Nanobody mutations against 6-carboxy-5,6,7,8-tetrahydropterin synthase

Our target is the enzyme 6-carboxy-5,6,7,8-tetrahydropterin synthase, with this sequence: MSQIRITKQFSFETGHALFGYDGKCRNVHGHSYKLSVTVIGEPITEQGAVKLGMVIDFSDLKKIVKEEVVDVFDHATVFNKNTPHIELAKELMDRGHSVILADYQPTSENMVIDFAAKITARLPKNISLFSLRLQETESSFAEWFASDN

The site is a strand and its neighbouring helices and loops. We start from this nanobody: QVQLQESGGGLVQPGGSLRLSCAASGFTFSDYGMSWVRQAPGEGREWVSGIDDDSSFIDYADSVKGRFTIARDNVKNTLYLLMDSLKSDDTAVYYCAKGPPLLMSRKLKHIRSWGQGTQVTVSS

This is the structural model for those sequences.
């Protein structure tokens, strides 16, 4: 009957630019993102279960988050493809870079919303996404909580 | 689950043309970027071309630029590669490939699903 939160942390390096922004983030630049993924569920109690005592196997959670987020965003540059940045994306691909063509402005807020949707879709039915924390710099982060949505 | 079936390969003379097709099923085709990758005899796999979900972004390896054309039909769930001005160096097995949503990358490590391939042989 106990609901237990478990958290796994991830890191990735991602470039981006904010088209039309009036500050320094309009320039192409990168961040060392840190992502904390917290899920909630009941530990497995069935005797004989391979995963007895786990909410979710950390290796299974790792696979989900790496496939949906980390392996996609790591060492890639993200642009809003609905802006003139699509032409810069073409230039970067010509030179062998990897690009992410998002339908949104790639702020930490929008990225964490996107990650929440992608991770939630992959979790087992008995496990819920509780929160995400996407740390952009040493002093700044965006958070998503299931209770707020 | 995900199925990718290539067709249209064959034997052709240098300077000739072929049109490859890839029938896709088991996923929402229109949500994903798609790629063609080839493997020549005795070589590693080489990324050839990629196209995003709505064909607004298309990319080619330098070795095929101007000769090959990638296209997709999201109604028929089919990916195409039109190959013109074929050279002996184009002899390879050609694979249809699916990666994650949003990401356009020439790197093979991002490919999550492969077809079985179709043989293209260019010889006189």
């Amino acid at each position: 009957m106990s609901q237990i939160r478990i958290t796994k942390q991830f890191s990735f390096e991602t470039g981006h630019a904010l088209f039309g922004y009036d500050g320094k983030c309009r320039n192409v630049h990168g961040h060392s993102y840190k992502l904390s993924v917290t899920v909630i569920g009941e530990p497995i109690t069935e005797q004989g279960a391979v995963k007895l005592g786990m909410v979710i196997d950390f290796s299974d959670l790792k696979k989900i988050v790496k496939e949906e987020v980390v392996d996609v965003f790591d060492h890639a540059t993200v642009f809003n493809k609905n802006t003139p940045h699509i032409e810069l994306a073409k230039e970067l691909m010509d030179r062998g870079h990897s690009v992410i063509l998002a339908d949104y402005q790639p702020t930490s807020e929008n990225m964490v919303i996107d990650f929440a949707a992608k991770i939630t879709a992959r979790l087992p039915k008995n496990i819920s996404l509780f929160s995400l924390r996407l740390q952009e710099t040493e002093s700044s982060f965006a958070e998503w909580f299931a209770s707020d949505n | 689950q995900v199925q990718l079936q290539e067709s249209g390969g064959g034997l052709v003379q240098p300077g000739g043309s072929l049109r490859l097709s890839c029938a896709a099923s088991g996923f929402t085709f229109s949500d994903y970027g798609m790629s063609w990758v080839r493997q020549a005899p005795g070589e590693g796999r080489e990324w050839v071309s990629g196209i995003d979900d709505d064909s607004s972004f298309i990319d080619y390896a330098d070795s095929v630029k101007g000769r090959f054309t990638i296209a997709r039909d999201n109604v028929k769930n089919t990916l195409y590669l039109l190959m013109d001005s074929l050279k002996s160096d184009d002899t390879a097995v050609y694979y249809c490939a699916k990666g994650p949503p949003l990401l356009m990358s020439r790197k093979l490590k991002h490919i999550r699903s492969w077809g079985q391939g179709t043989q293209v042989t260019v010889s006189s």

Every structure and outcome here is computed, and nothing is measured. Numbering runs sequentially along each chain, without an antibody scheme. Each variant mutates the parent, meaning the best nanobody so far, and is compared with it.

We begin with asparagine in place of Ser56 and Leu103, glutamate in place of Asp59, and tyrosine in place of Pro101. This is expected to reduce affinity greatly. In the parent, Leu103 rests on target Val72 and Asp59 on target Met93. Making the leucine polar may spoil a hydrophobic contact, but the variant has no reliable pose to inspect.

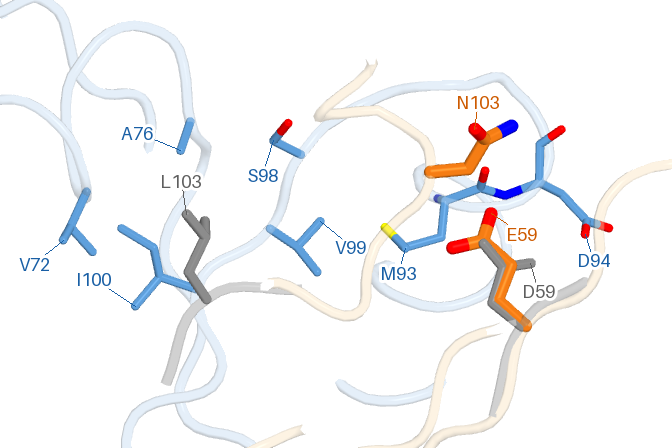
Asn103 and Glu59, laid onto the parent's pose near target Val72 and Met93, with old side chains gray, new ones orange and target residues blue. In every panel, a dashed line is a polar contact in that particular model; the text goes by what most predictions agree on, which may be fewer bonds.

Next come aspartate in place of Leu102 and leucine in place of Ser105. Expected affinity falls sharply. Leu102 lay against target Ile100, and Ser105 hydrogen-bonded to target Ser98. The new placement is uncertain, but a charge beside isoleucine or the missing hydroxyl could be costly.

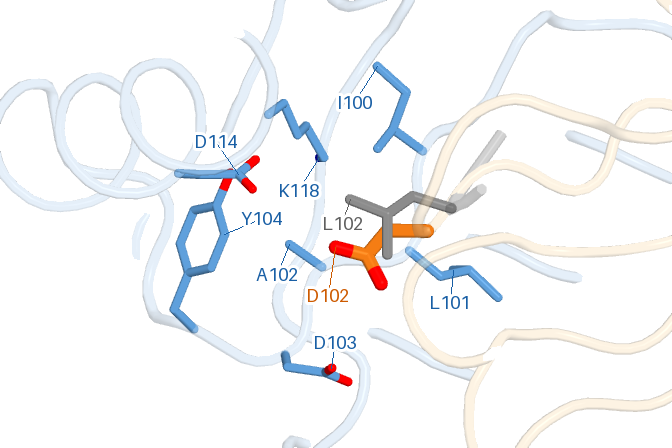
Aspartate in place of Leu102, near target Ile100 and Asp114.

Alanine in place of Asp52, with glutamine in place of Arg112, is expected to reduce affinity. Position 52 loses its salt bridge to target Lys81. Gln112 only grazes target Glu67, whose backbone the arginine hydrogen-bonded. Either loss could contribute.

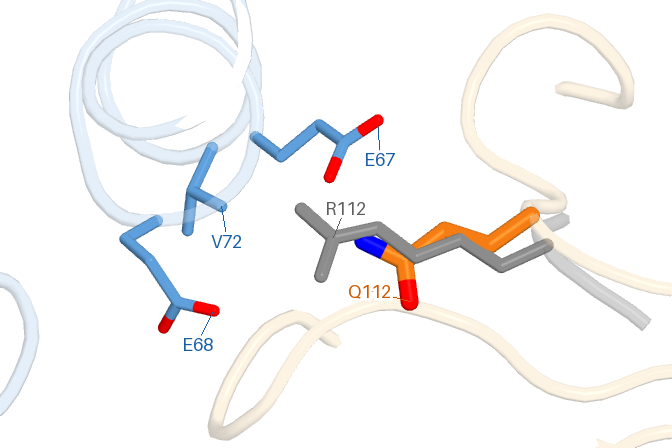
Glutamine in place of Arg112, near target Glu67.

Now consider tyrosine in place of both Leu103 and Ser105. We expect a large reduction in affinity. No dependable pose emerges, perhaps because the rings are too bulky where the parent meets target Val72 and Ser98.

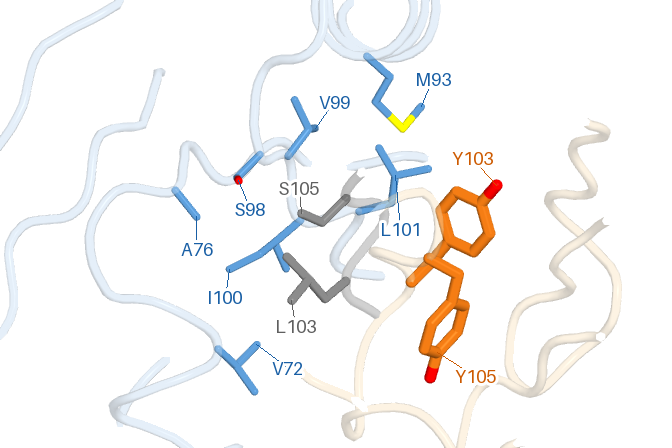
Tyrosines in place of Leu103 and Ser105, near target Val72 and Ser98.

Asparagine in place of Asp52, with glutamine in place of Leu102, is expected to enhance affinity greatly, and this becomes the parent. Asn52 trades its salt bridge for packing against target Leu101. Gln102 gives up packing on target Ile100, keeps the backbone hydrogen bond to target Leu101, and adds a hydrogen bond to target Lys118, a natural partner for an amide. The nanobody's Trp47 also settles against target Met93. We cannot divide the credit, but the salt bridge from position 52 appears dispensable.

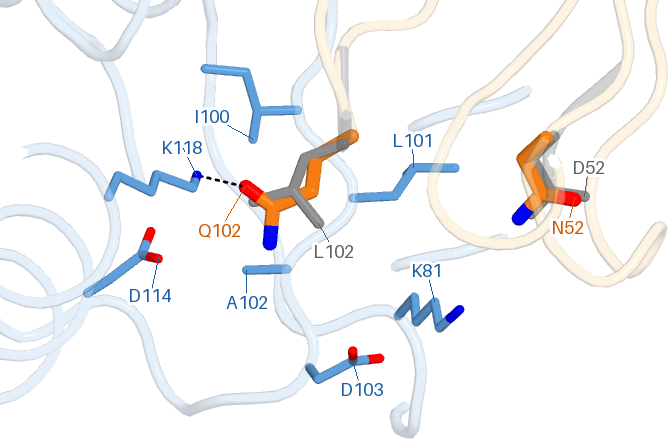
The new Gln102 and Asn52, near target Lys81, Leu101 and Lys118.

With tyrosine in place of Phe57 and arginine in place of Pro101, expected affinity drops steeply. Tyr57 hydrogen-bonds to target Asp94 but loses the phenylalanine's contacts with target Ile86 and Ala89. Arg101 lies against the likewise positive target Lys118, and other packing on target Met93 and Asp94 disappears. The new bond may be poor compensation for a disturbed hydrophobic patch.

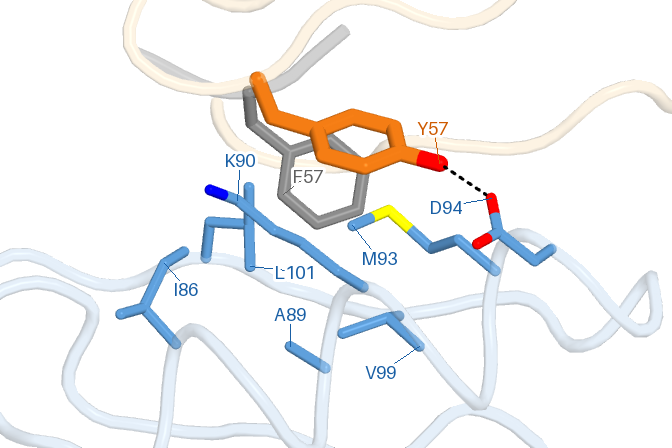
Tyrosine in place of Phe57, near target Ile86, Ala89 and Asp94.

Threonine in place of Ser105 and lysine in place of Arg112 are expected to leave affinity about unchanged, so the parent stays. Threonine preserves the hydrogen bond and packing with target Ser98, while lysine lets go of target Glu67.

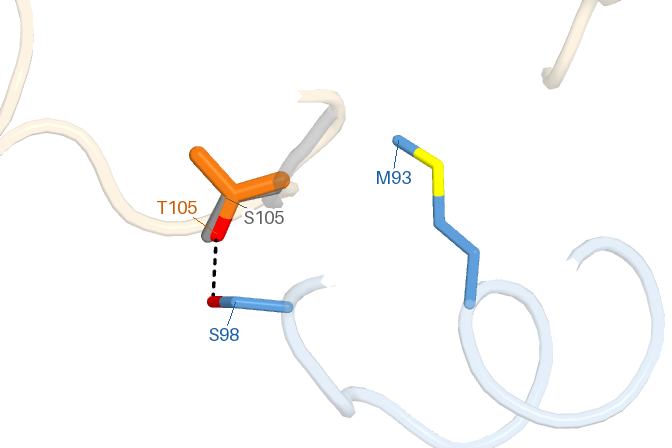
Threonine in place of Ser105, near target Met93 and Ser98.

Our next variant has arginine in place of Ser56, isoleucine in place of Pro101, glycine in place of Ser105, and tyrosine in place of Arg112. It is expected to reduce affinity substantially. Arg56 bonds to target Lys81 and Asn82, Ile101 meets target Val72 and Lys118, and Tyr112 bonds to target Asp71. However, glycine abandons target Ser98, the pose shifts, and some packing on target Met93 goes. Those losses may outweigh the added contacts.

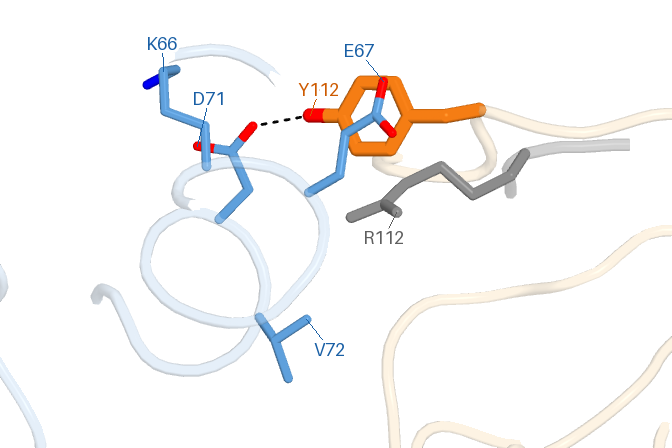
Tyrosine in place of Arg112, near target Glu67 and Asp71.

Threonine in place of Ser105 returns, now with valine in place of Ile111. The pair is expected to enhance affinity, and both are carried forward. Thr105 engages target Ser98 as serine did, and position 111 has no lasting target contact before or after. The contacts do not explain this gain.

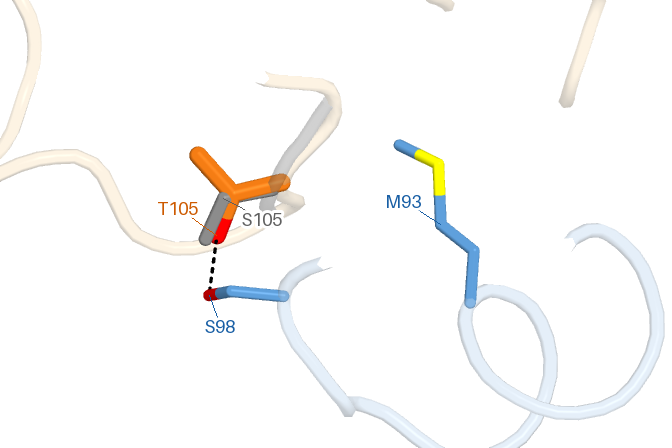
Threonine in place of Ser105, beside target Ser98 and Met93.

With lysine in place of Asp31 and arginine in place of Lys109, expected affinity holds about level, and we keep the parent. Neither position steadily touches the target in either design.

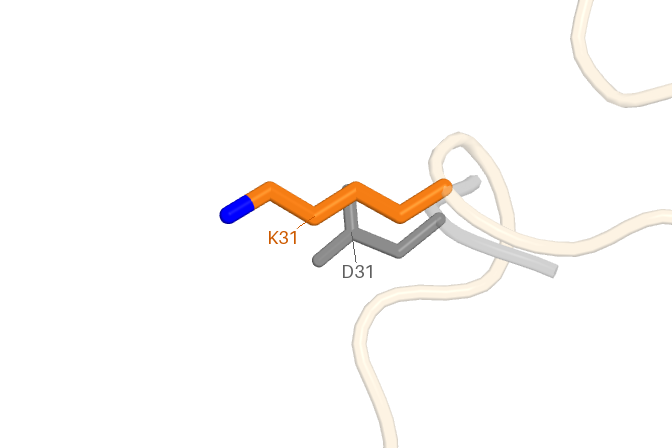
Lysine in place of Asp31, with no target residue close enough to draw.

Now we have phenylalanine in place of Pro101, serine in place of Gln102, lysine in place of Arg106, and glutamine in place of Lys107. Much weaker affinity is expected, and the variant cannot be placed reliably. Serine may be too short to reach target Lys118. Lysine may not reproduce Arg106's combination of a hydrogen bond to the target's Met93 backbone and a salt bridge to its Asp94.

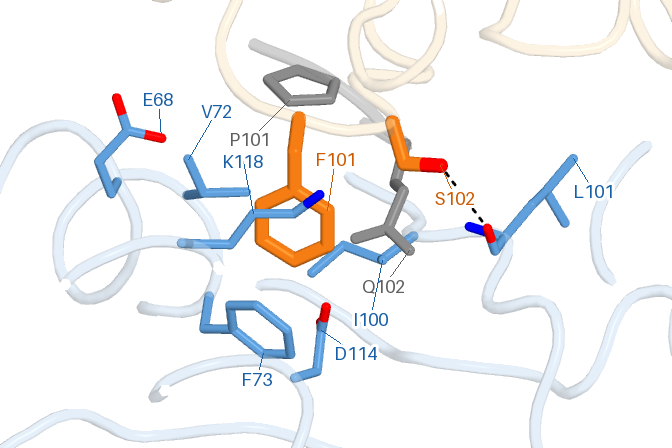
The new Ser102 and Phe101, near target Val72 and Lys118.

Phenylalanine in place of Ser56, with leucine in place of Pro101, is expected to reduce affinity severely. Ser56 only brushed target Ile86, and Pro101 had no steady contact. With no trustworthy pose, we can only suggest crowding, or that proline helps shape the CDR3 loop.

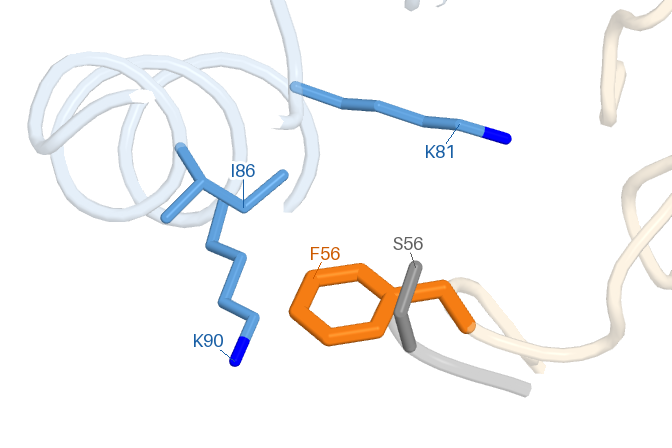
Phenylalanine in place of Ser56, near target Ile86 and Lys90.

Take tryptophan in place of Asp53 and methionine in place of Phe57. Expected affinity is far lower, and the pose is unresolved. Tryptophan cannot replace Asp53's salt bridge to target Lys81, and flexible methionine may cover the patch around target Ile86 and Met93 less well than the ring.

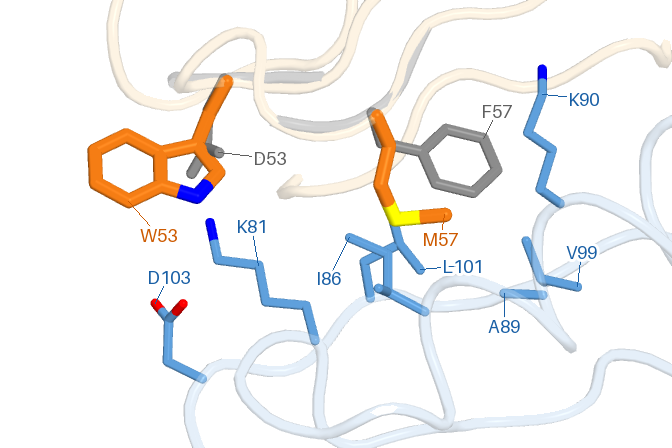
Met57 and Trp53, laid onto the parent's pose near target Lys81 and Ile86.

Histidine in place of Arg106 and asparagine in place of Arg112 are expected to reduce affinity greatly. The arginines reached the target backbone at Met93 and Glu67, and Arg106 paired with target Asp94. Shorter, largely neutral side chains may manage neither job, though we have no firm pose to check.

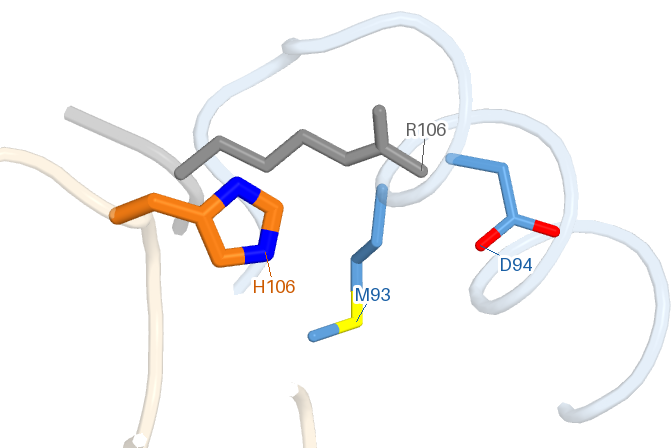
Histidine in place of Arg106, near target Met93 and Asp94.

Then come threonine in place of both Gly33 and Ile58, leucine in place of Gly99, and arginine in place of Lys109. Together they are expected to enhance affinity, giving a new parent. None of these positions had a steady target contact, and only Thr58 gains one, a backbone hydrogen bond to target Lys90. Meanwhile, the nanobody's Trp47, Asn52 and Arg106 lose some packing. The new bond or altered loop shape may help, but no mutation is isolated.

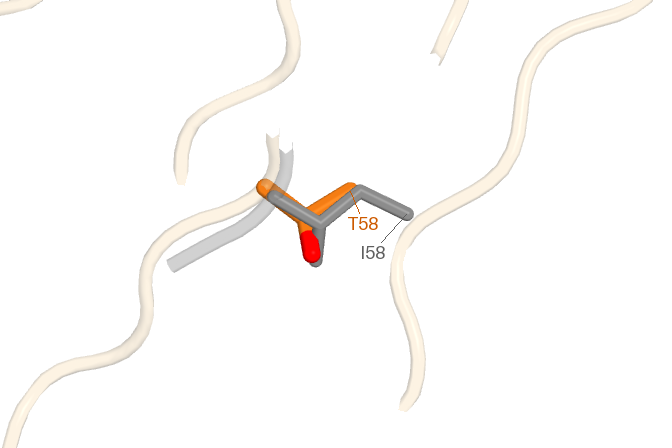
Threonine in place of Ile58, with no target residue close enough to draw.

With tryptophan in place of both Asp59 and Met104, we expect a large loss of affinity. Trp59 still touches target Met93. Trp104 keeps methionine's contacts and spreads onto target Ile86, Ala89 and Lys90. But the nanobody's Phe57 loses target Ala89, and its Asp53 and Asp54 lose their salt bridges to target Lys81. The added bulk seems to displace useful neighbours.

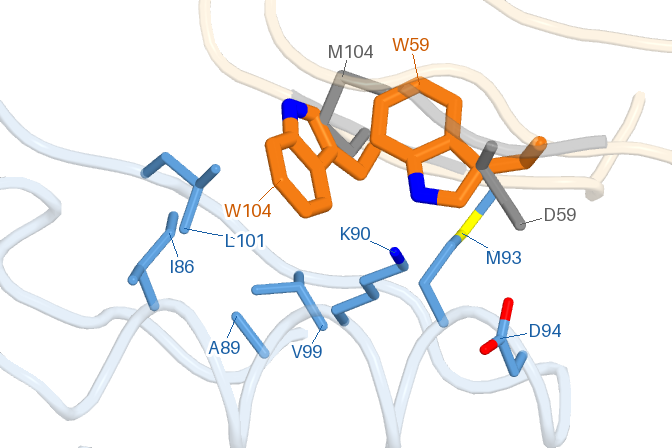
Tryptophans in place of Met104 and Asp59, near target Ala89 and Met93.

Lysine in place of Asp31, with glutamate in place of Arg109, is expected to make little difference to affinity, and neither is kept. Both positions remain without steady target contacts, which may explain why they tolerate charge reversal.

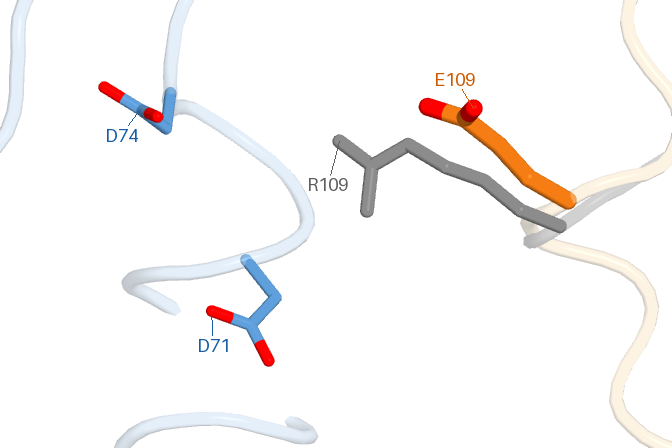
Glutamate in place of Arg109, near target Asp71 and Asp74.

The best design overall therefore carries Thr33, Asn52, Thr58, Leu99, Gln102, Thr105, Arg109 and Val111. Its interface is confidently predicted, and its expected affinity is far above the starting nanobody's. Here is its sequence: QVQLQESGGGLVQPGGSLRLSCAASGFTFSDYTMSWVRQAPGEGREWVSGINDDSSFTDYADSVKGRFTIARDNVKNTLYLLMDSLKSDDTAVYYCAKLPPQLMTRKLRHVRSWGQGTQVTVSS

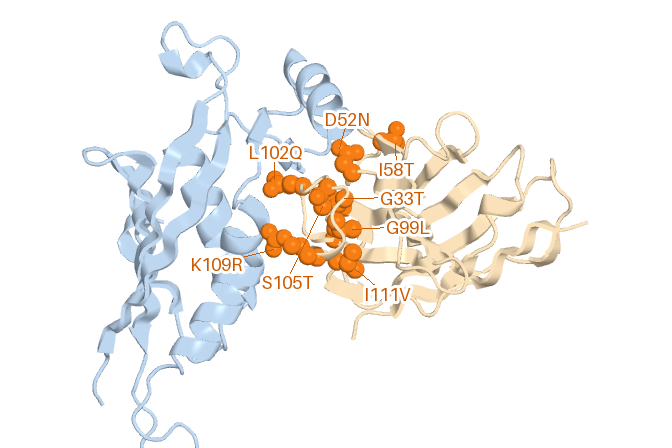
The final complex, with the target pale blue, the nanobody pale orange and side chains that differ from the start as orange spheres.

So what does this target want? The predictions favor a CDR3 whose backbone, at positions 102 and 104, pairs with the target strand at Leu101 and Val99. Around that pairing, they favor an amide at 102 for target Lys118, a small hydroxyl side chain at 105 for target Ser98, and arginine at 106 for target Met93 and Asp94. Nonpolar Pro100 and Leu103 cover target Val72, and Met104 covers target Met93 and Leu101. The nanobody's Arg112 reaches target Glu67, although lysine is tolerated in one pairing. In CDR2, the predictions favor acids at 53 and 54 for target Lys81, phenylalanine at 57 for the hydrophobic patch, and a backbone hydrogen bond linking 58 to target Lys90.

They disfavor variants that add bulk at 56, 59 or 103 through 105, shorten Arg106, or replace Pro101, though these warnings all come from combined mutations. Extra contacts appear to be a poor bargain when they dislodge the ones that already carry the interface.